Target sequence: MGQGQETPEDELRSAGLRVTEQRARVLEIIHSRGPHLGAEEIYAAAREDDADVSLATVYRTMRALRRAGLVELRFFGPDHTHEHYEATGGPEHYHFTCKRCGRVSEFETPVIERLREDLARRNRWDIRQAFFSLEGVCADCASGAEG

Starting antibody Fv, heavy chain (HC) and light chain (LC): VH: QVQLQQSGPGLVKPSGTLSLTCAVSGASISSGGEWSWVRQSPGRGLEWIGGIYYSGNTFYSPSLKSRVTMSVDQPKNQFSLHLTSVTAADTAVYYCARDFYGGDYWGQGTLVTVSS VL: DIQLTQSPSSLSVSVGDRVTITCRASQAIDNLVAWYQQKPGKAPKLLLYALNRLASGVPSRFSGSGSGTDFTLTISSLQPEDFATYYCQHDDLDIFFGGGTKVEIK

In silico complex, binder last:
């Protein structure tokens, strides 16, 4: 993810946004720090470079990036109450949650992408976002649960 | 289906407080991004009033910031607008809305008249 | 403060016409421009966001363009359901709306 991609400044310019160091920095944080960042985690990372940045400024930057289509706001967890920000256009990652230990594992599969493409074509839908998660018992808990 | 249902009085006396509530159904208020109020009047058109996030952060229009507060009532799945020291210039249709990437949801609108 | 000035304030057109509506900002802004359609008695409906991205269910005859201070909504071939008032919006630090453009049947 992110390897060989254009710089954050190039992404901002292509999206029609004014290029600022703060916007580029926030976008870089999202690209480099992995998925599932909340606004406060982005804020903490941004402060490493600029101690004067405020949380309000991070929220407004995220709004601009989201409105420009460069990041997506996603919700995770069993009740979909955990909001996170992810870069747009990265590989889709899906989640398995163990109901025993709460561990969340990420996975990818072309099967889900083919399903999305087929449904979009057959129904002529503009699918902008998909949520797919699995819940069950992980291998560790399954072997422990029998004990 | 996410639905936004507004409630509150449609008549407010000058210098009083305008208070409106938006009840959310079909989604948890904690699951959305920014929850907003927008108003519309014949002379001023559409005007964003402010927004509130589940985390409690608020963002208010600079022109109204000194008179506006917003809040969330999580148990009731509602968010509210309070605008103080109203004048006839505050007469408008008030909308609540959910700001959501790639789509939007709006309340039905509430005409609030400020009249002595 | 950024102000958005729409022109024209109204226009009379026929079904099938190409319609162009302009939104001018008082200073240079990002391409974070949205367009809303509103019919009498209804809440505004999002048409376009981030300059030229179509909202869900919006037909491709709607398009947006512009940069700097000048932004345009275009309806390539007006349909009967397109008679409405259109608003531009800029979404940056604060949210600002244009004054609206009423598109009426000739």
């Amino acid at each position: 993810m992110g390897q060989g991609q254009e710089t954050p400044e190039d992404e901002l310019r292509s999206a029609g946004l004014r290029v600022t160091e703060q916007r580029a920095r926030v976008l870089e944080i999202i690209h480099s720090r992995g998925p599932h960042l909340g606004a406060e985690e982005i804020y903490a990372a941004a402060r490493e470079d600029d101690a004067d940045v405020s949380l309000a400024t991070v929220y407004r930057t995220m709004r601009a990036l989201r409105r420009a289509g460069l990041v997506e706001l996603r919700f995770f967890g069993p009740d979909h109450t955990h909001e996170h920000y992810e870069a747009t256009g990265g590989p889709e990652h899906y989640h398995f949650t163990c109901k025993r230990c709460g561990r969340v594992s990420e996975f990818e599969t072309p099967v889900i992408e083919r399903l999305r493409e087929d449904l979009a074509r057959r129904n002529r839908w503009d699918i902008r976002q998909a949520f797919f998660s699995l819940e069950g018992v992980c291998a560790d808990c399954a072997s422990g649960a029998e004990g | 289906q996410v639905q936004l249902q507004q409630s509150g009085p449609g008549l407010v006396k000058p210098s009083g407080t305008l208070s409106l509530t938006c009840a959310v159904s079909g989604a948890s208020i904690s699951s959305g991004g920014e929850w907003s109020w927008v108003r519309q009047s014949p002379g001023r058109g559409l005007e964003w009033i402010g927004g509130i996030y589940y985390s409690g952060n608020t963002f208010y229009s600079p022109s109204l910031k000194s008179r506006v507060t917003m809040s969330v009532d999580q148990p009731k799945n509602q968010f509210s607008l309070h605008l103080t020291s109203v004048t006839a210039a505050d007469t408008a249709v008030y909308y609540c809305a959910r700001d959501f990437y790639g789509g939007d949801y709006w309340g039905q609108g509430t005409l609030v008249t400020v009249s002595s | 403060d950024i102000q958005l000035t729409q022109s024209p304030s109204s226009l009379s057109v026929s079904v099938g016409d190409r319609v162009t509506i302009t939104c001018r900002a008082s200073q240079a802004i990002d391409n974070l421009v949205a367009w809303y359609q509103q019919k009498p008695g209804k809440a505004p409906k999002l048409l376009l966001y981030a300059l030229n991205r179509l909202a869900s269910g919006v037909p491709s005859r709607f398009s947006g363009s512009g940069s700097g201070t000048d932004f345009t909504l275009t309806i390539s071939s007006l349909q009967p359901e397109d008679f409405a008032t259109y608003y531009c919006q800029h979404d940056d630090l604060d949210i600002f709306f244009g004054g609206g453009t009423k598109v009426e049947i000739k």

The target is a transcriptional repressor from an unclassified Chloroflexota bacterium. The site centers on a helical stretch carrying Y59, R60, R63, A64, R66, R67 and A68, along with G16, L17, R18 and R23. Antibody residues are labeled HC or LC and numbered sequentially along each chain, and unlabeled residues are the target's. All structures and effects come from computational prediction, with no experiment to confirm them. The template is the best design so far, initially the starting Fv.

## Trial 1: HC F59S

HC F59, in CDR-H2, rests against A56, Y59 and R60. After F59S, the predicted affinity is about the same. The serine hydrogen-bonds to R60, and HC N57 reaches L55, while LC L93 loses R60. The new contacts may offset the missing ring.

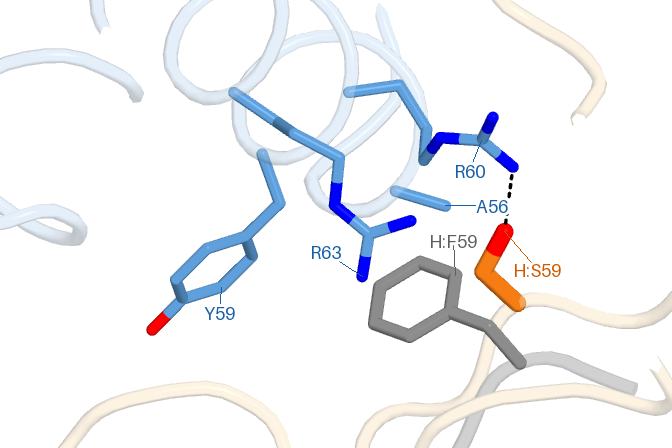
HC F59S near A56, Y59, R60 and R63, with the old side chain gray, the new one orange and target residues blue. These views use one predicted model apiece and draw its polar contacts as dashes; the text goes by what most predictions agree on, which may be fewer bonds.

## Trial 2: HC S31K

HC S31, in CDR-H1, only grazes F75. The predicted outcome of S31K is essentially no change in affinity. Lysine grazes F75 too and finds no charged partner. HC F59 loses R60 and HC D99 loses its salt bridge to R66, at no evident cost.

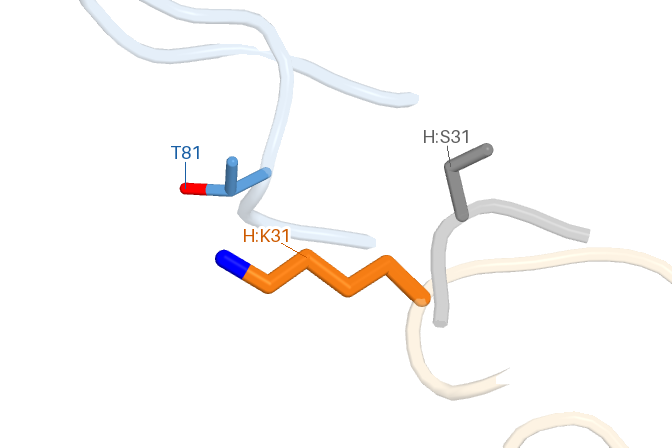
HC S31K near T81, with the old binder overlaid on the new pose.

## Trial 3: HC S55T/F59Y

In CDR-H2, HC S55 hydrogen-bonds to Y59, and HC F59 lies against A56, Y59 and R60. The modelled effect of S55T/F59Y on binding is neutral. The threonine trades the hydrogen bond for contact with L55, and the tyrosine keeps only R60. This loop seems to tolerate several arrangements.

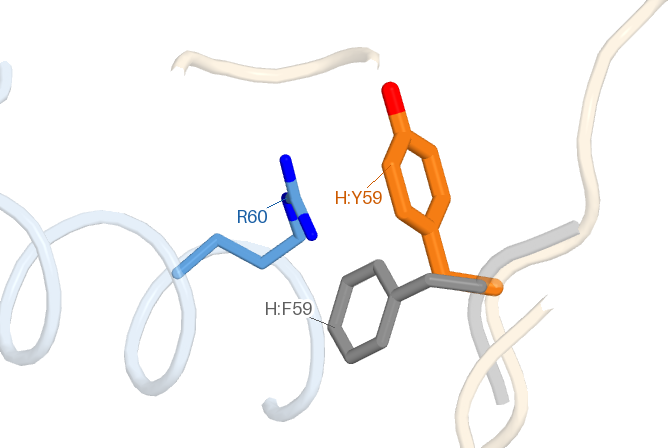
HC F59Y near R60, with the old binder overlaid on the new pose.

## Trial 4: LC D91R

LC D91, in CDR-L3, forms salt bridges with R63 and R67. After D91R, the predicted affinity is lower. The complex cannot be modelled reliably, so the new contacts are unknown. Removing a counter-charge and placing another arginine among the target's own is probably repulsive.

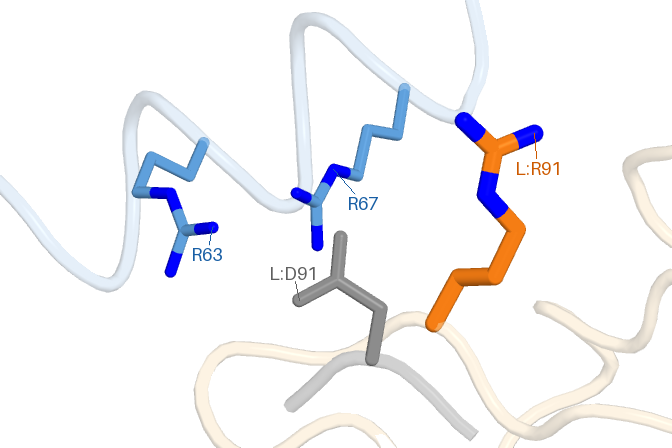
LC D91R near R63 and R67.

## Trial 5: HC D99S

HC D99, in CDR-H3, pairs with R66 and R67. For D99S, the prediction is a loss of affinity. No dependable binding geometry emerges. Serine can hydrogen-bond but cannot balance an arginine's charge, which suggests that this position needs an acid.

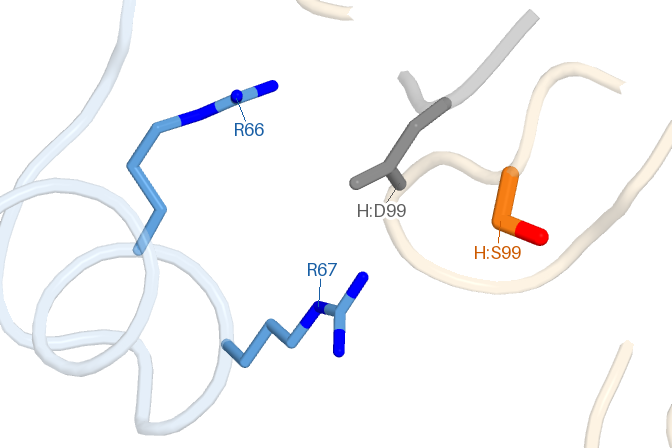
HC D99S near R66 and R67.

## Trial 6: HC D99S and LC L32E

HC D99 bridges to R66 and R67, while LC L32, in CDR-L1, nestles among L17, A64, R67 and A68. The computed effect of D99S/L32E on binding is detrimental, and the antibody's placement is uncertain. D99S is already unfavorable alone, so the glutamate's share is unclear. An acid in this largely nonpolar patch does not make up for the one removed.

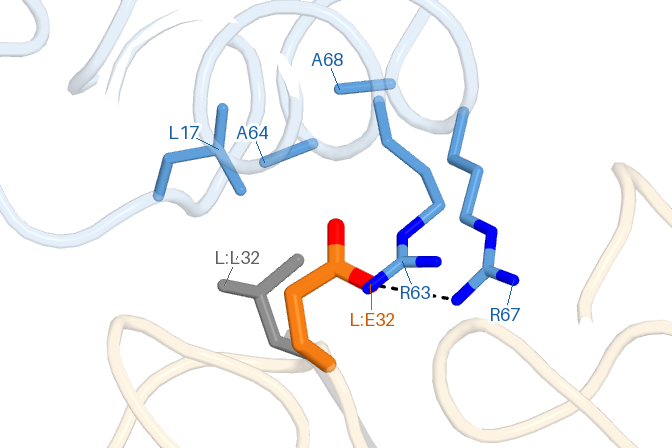
LC L32E near L17, R63, A64, R67 and A68.

## Trial 7: LC L93I

LC L93, in CDR-L3, leans on R60. After L93I, the expected affinity is about the same. Isoleucine keeps that contact and adds a backbone hydrogen bond to R60. Either aliphatic shape appears able to cover the arginine's hydrocarbon stem.

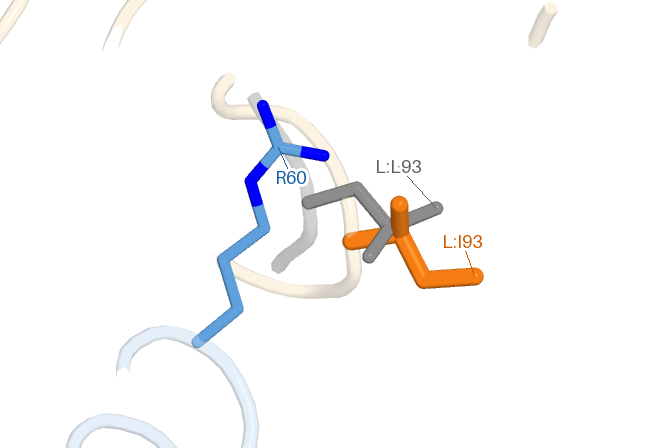
LC L93I near R60.

## Trial 8: HC Y101V

HC Y101, in CDR-H3, lies against R66. The predicted outcome of Y101V is a gain of affinity, and this design becomes the template. Valine still touches R66, while HC D99 loses its salt bridge to that arginine. A compact side chain may fit more easily here, but the contacts do not explain the gain.

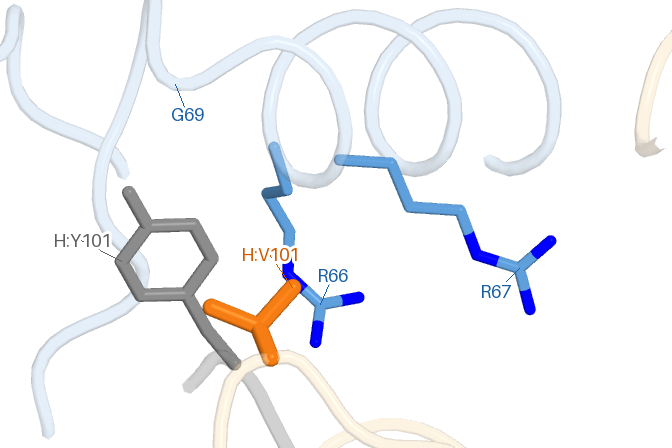
HC Y101V near R66, R67 and G69.

## Trial 9: HC S55M

HC S55 hydrogen-bonds to Y59. The modelled effect of S55M on binding is neutral. Methionine only brushes E40 and Y59, and HC F59 slips off Y59. As in trial 3, the serine's hydrogen bond looks dispensable.

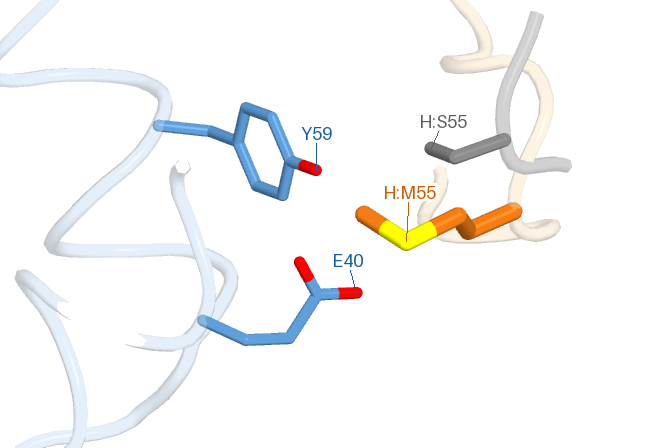
HC S55M near E40 and Y59.

## Trial 10: HC G33F/D99E

HC G33, in CDR-H1, makes faint contact with R66 and L73, and HC D99 now pairs with R67. After G33F/D99E, the predicted affinity is higher, and both replacements enter the template.

The phenylalanine settles against L73 and F75 on the target's strands, and the glutamate forms salt bridges with R63 and R66. The HC G32 backbone gains a hydrogen bond to E83 and HC E34 pairs with R60, while HC F59 loses Y59. Covering a hydrophobic patch and lengthening the acid's reach are both plausible benefits, but neither is tested alone.

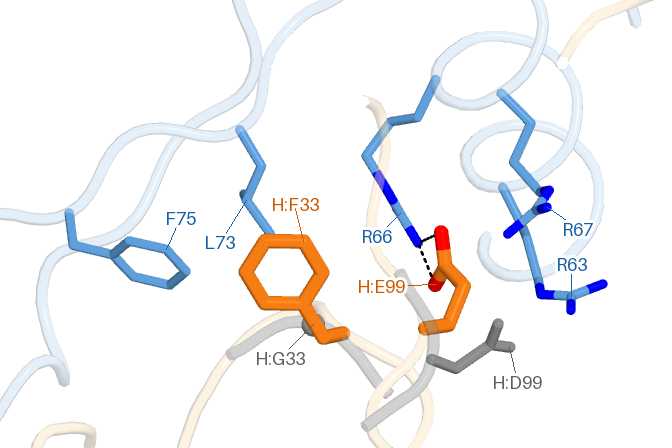
HC G33F/D99E near R63, R66, R67, L73 and F75.

## Trial 11: HC E99Y and LC A50M

HC E99 pairs with R63 and R66, and LC A50, in CDR-L2, skims R67 and A68. For E99Y/A50M, the prediction is a large loss of affinity, with no trustworthy model of the complex. Losing the acid would fit trial 5, but methionine may also crowd the helix, and the two effects cannot be separated.

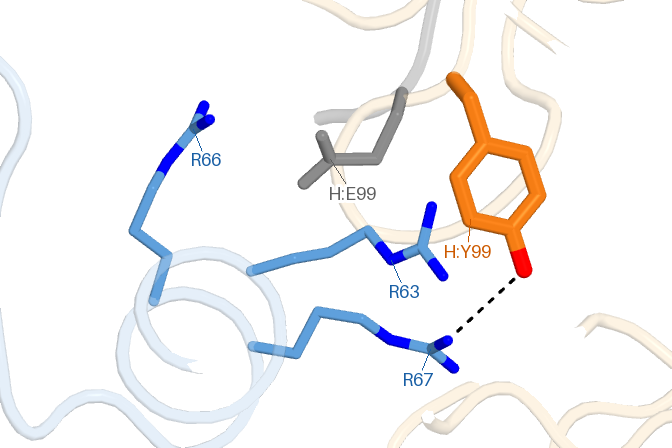
HC E99Y near R63, R66 and R67.

## Trial 12: LC L32F

LC L32 sits among L17, A64, R67 and A68. The computed effect of L32F on binding is strongly detrimental, and the new contacts cannot be read with confidence. Phenylalanine is also hydrophobic, so shape is the likely problem: a broad, rigid ring may not fit where leucine does.

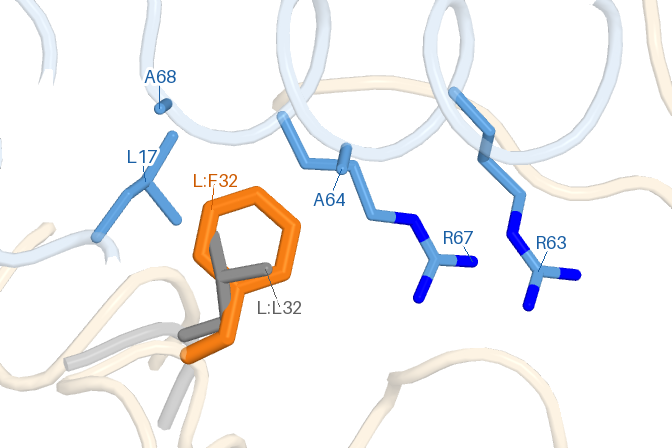
LC L32F near L17, R63, A64, R67 and A68.

## Trial 13: LC Y49L

LC Y49, a framework residue, touches R128 in the starting design but by now only grazes R67. After Y49L, the predicted affinity is higher, and the replacement joins the template.

Leucine presses against R67. LC R53 now touches A68 and hydrogen-bonds to the R67 backbone, and HC E99 gains a salt bridge to R67. HC E99 loses its close fit against R63, and LC L32 its fit against R67. The smaller side chain may let CDR-L2 approach the end of the helix.

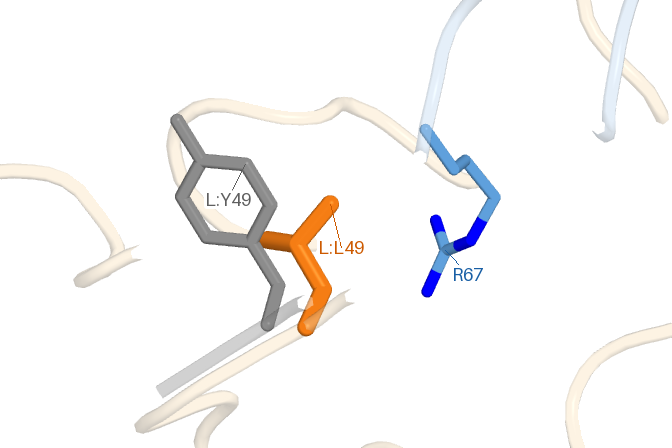
LC Y49L near R67.

## Trial 14: HC Y54K

HC Y54, in CDR-H2, lightly touches Y59 and E83. The predicted outcome of Y54K is no appreciable change in affinity. Lysine forms a salt bridge with E83, but an ion pair at the rim may barely repay the cost of shedding water.

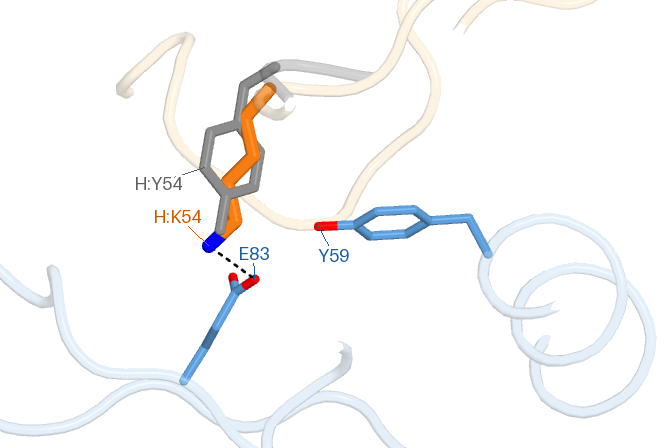
HC Y54K near Y59 and E83.

## Trial 15: HC F33N and LC L49Y

HC F33 lies against R66, L73 and F75, and LC L49 against R67. The modelled effect of F33N/L49Y on binding is strongly detrimental.

The small, polar asparagine hardly reaches the phenylalanine's former partners. The tyrosine touches R67, but LC R53 loses its hold on R67 and A68. New contacts from HC E34 to R63, and from HC E99 and LC L32 to R67, do not compensate. Undoing trial 13 probably explains part of the loss and uncovering the hydrophobic patch may add to it, though F33N is not tested alone.

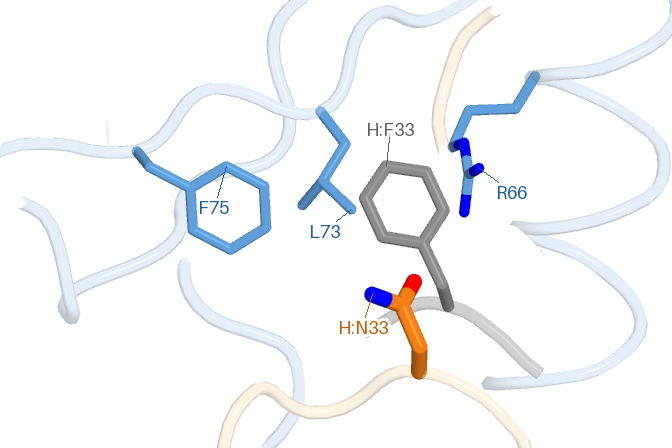
HC F33N near R66, L73 and F75.

## Trial 16: LC D94P

LC D94, in CDR-L3, has only fleeting contact with R60. After D94P, the predicted affinity is higher, and this design becomes the template. Proline makes no lasting contact with the target. HC E34 shifts its salt bridge from R60 to R63, HC F59 regains Y59 and LC L32 regains R67, while LC A50 loses A68. The benefit is presumably indirect, perhaps from a stiffer CDR-L3.

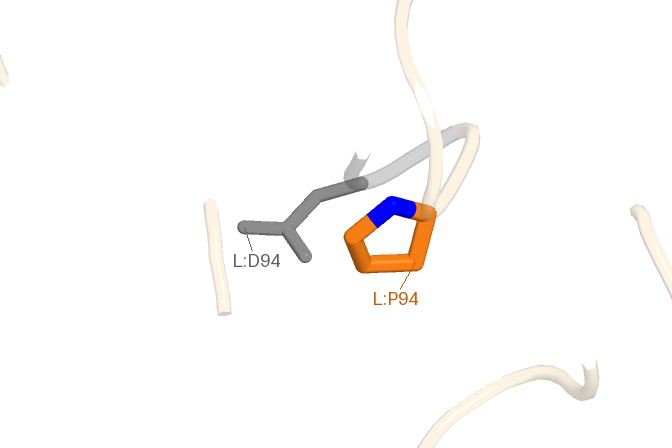
LC D94P, with no target residue close enough to be drawn.

## The final design and the target's preferences

The best design carries HC G33F/D99E/Y101V and LC Y49L/D94P. It is predicted to bind far better than the start, and its modelled interface is moderately confident.

Final sequence: VH: QVQLQQSGPGLVKPSGTLSLTCAVSGASISSGFEWSWVRQSPGRGLEWIGGIYYSGNTFYSPSLKSRVTMSVDQPKNQFSLHLTSVTAADTAVYYCAREFVGGDYWGQGTLVTVSS VL: DIQLTQSPSSLSVSVGDRVTITCRASQAIDNLVAWYQQKPGKAPKLLLLALNRLASGVPSRFSGSGSGTDFTLTISSLQPEDFATYYCQHDDLPIFFGGGTKVEIK

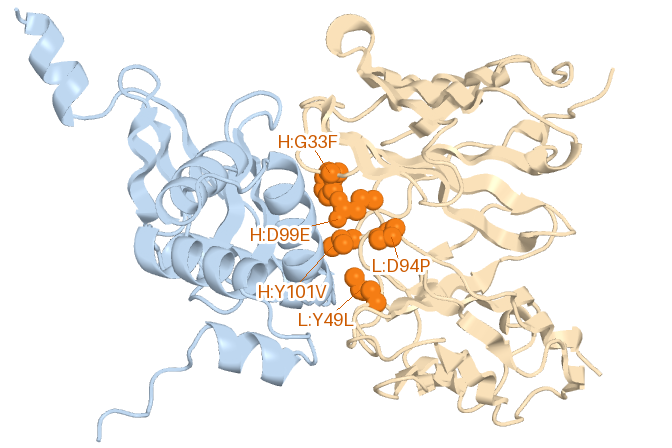
The final complex, with the target pale blue, the binder pale orange and side chains that differ from the start as orange spheres.

The predictions favor acids facing the arginine-rich helix, above all at LC 91, against R63 and R67, and at HC 99, against R66. HC E34 also pairs with R63, and LC D30 and D92 with R23, though these are never varied.

Around the charges, they favor nonpolar side chains of the right size: leucine at LC 32 among L17, A64, R67 and A68, and valine at HC 101 and leucine at LC 49 in place of tyrosines. Phenylalanine at HC 33 appears to suit the patch around F75, although the evidence comes only from paired replacements. Proline is favored at LC 94, just outside the interface. HC 31, 54, 55 and 59 and LC 93 tolerate the replacements tried, with no predicted gain even from a new hydrogen bond or salt bridge.

The predictions argue against a positive charge at LC 91, an uncharged residue at HC 99 and an aromatic ring at LC 32.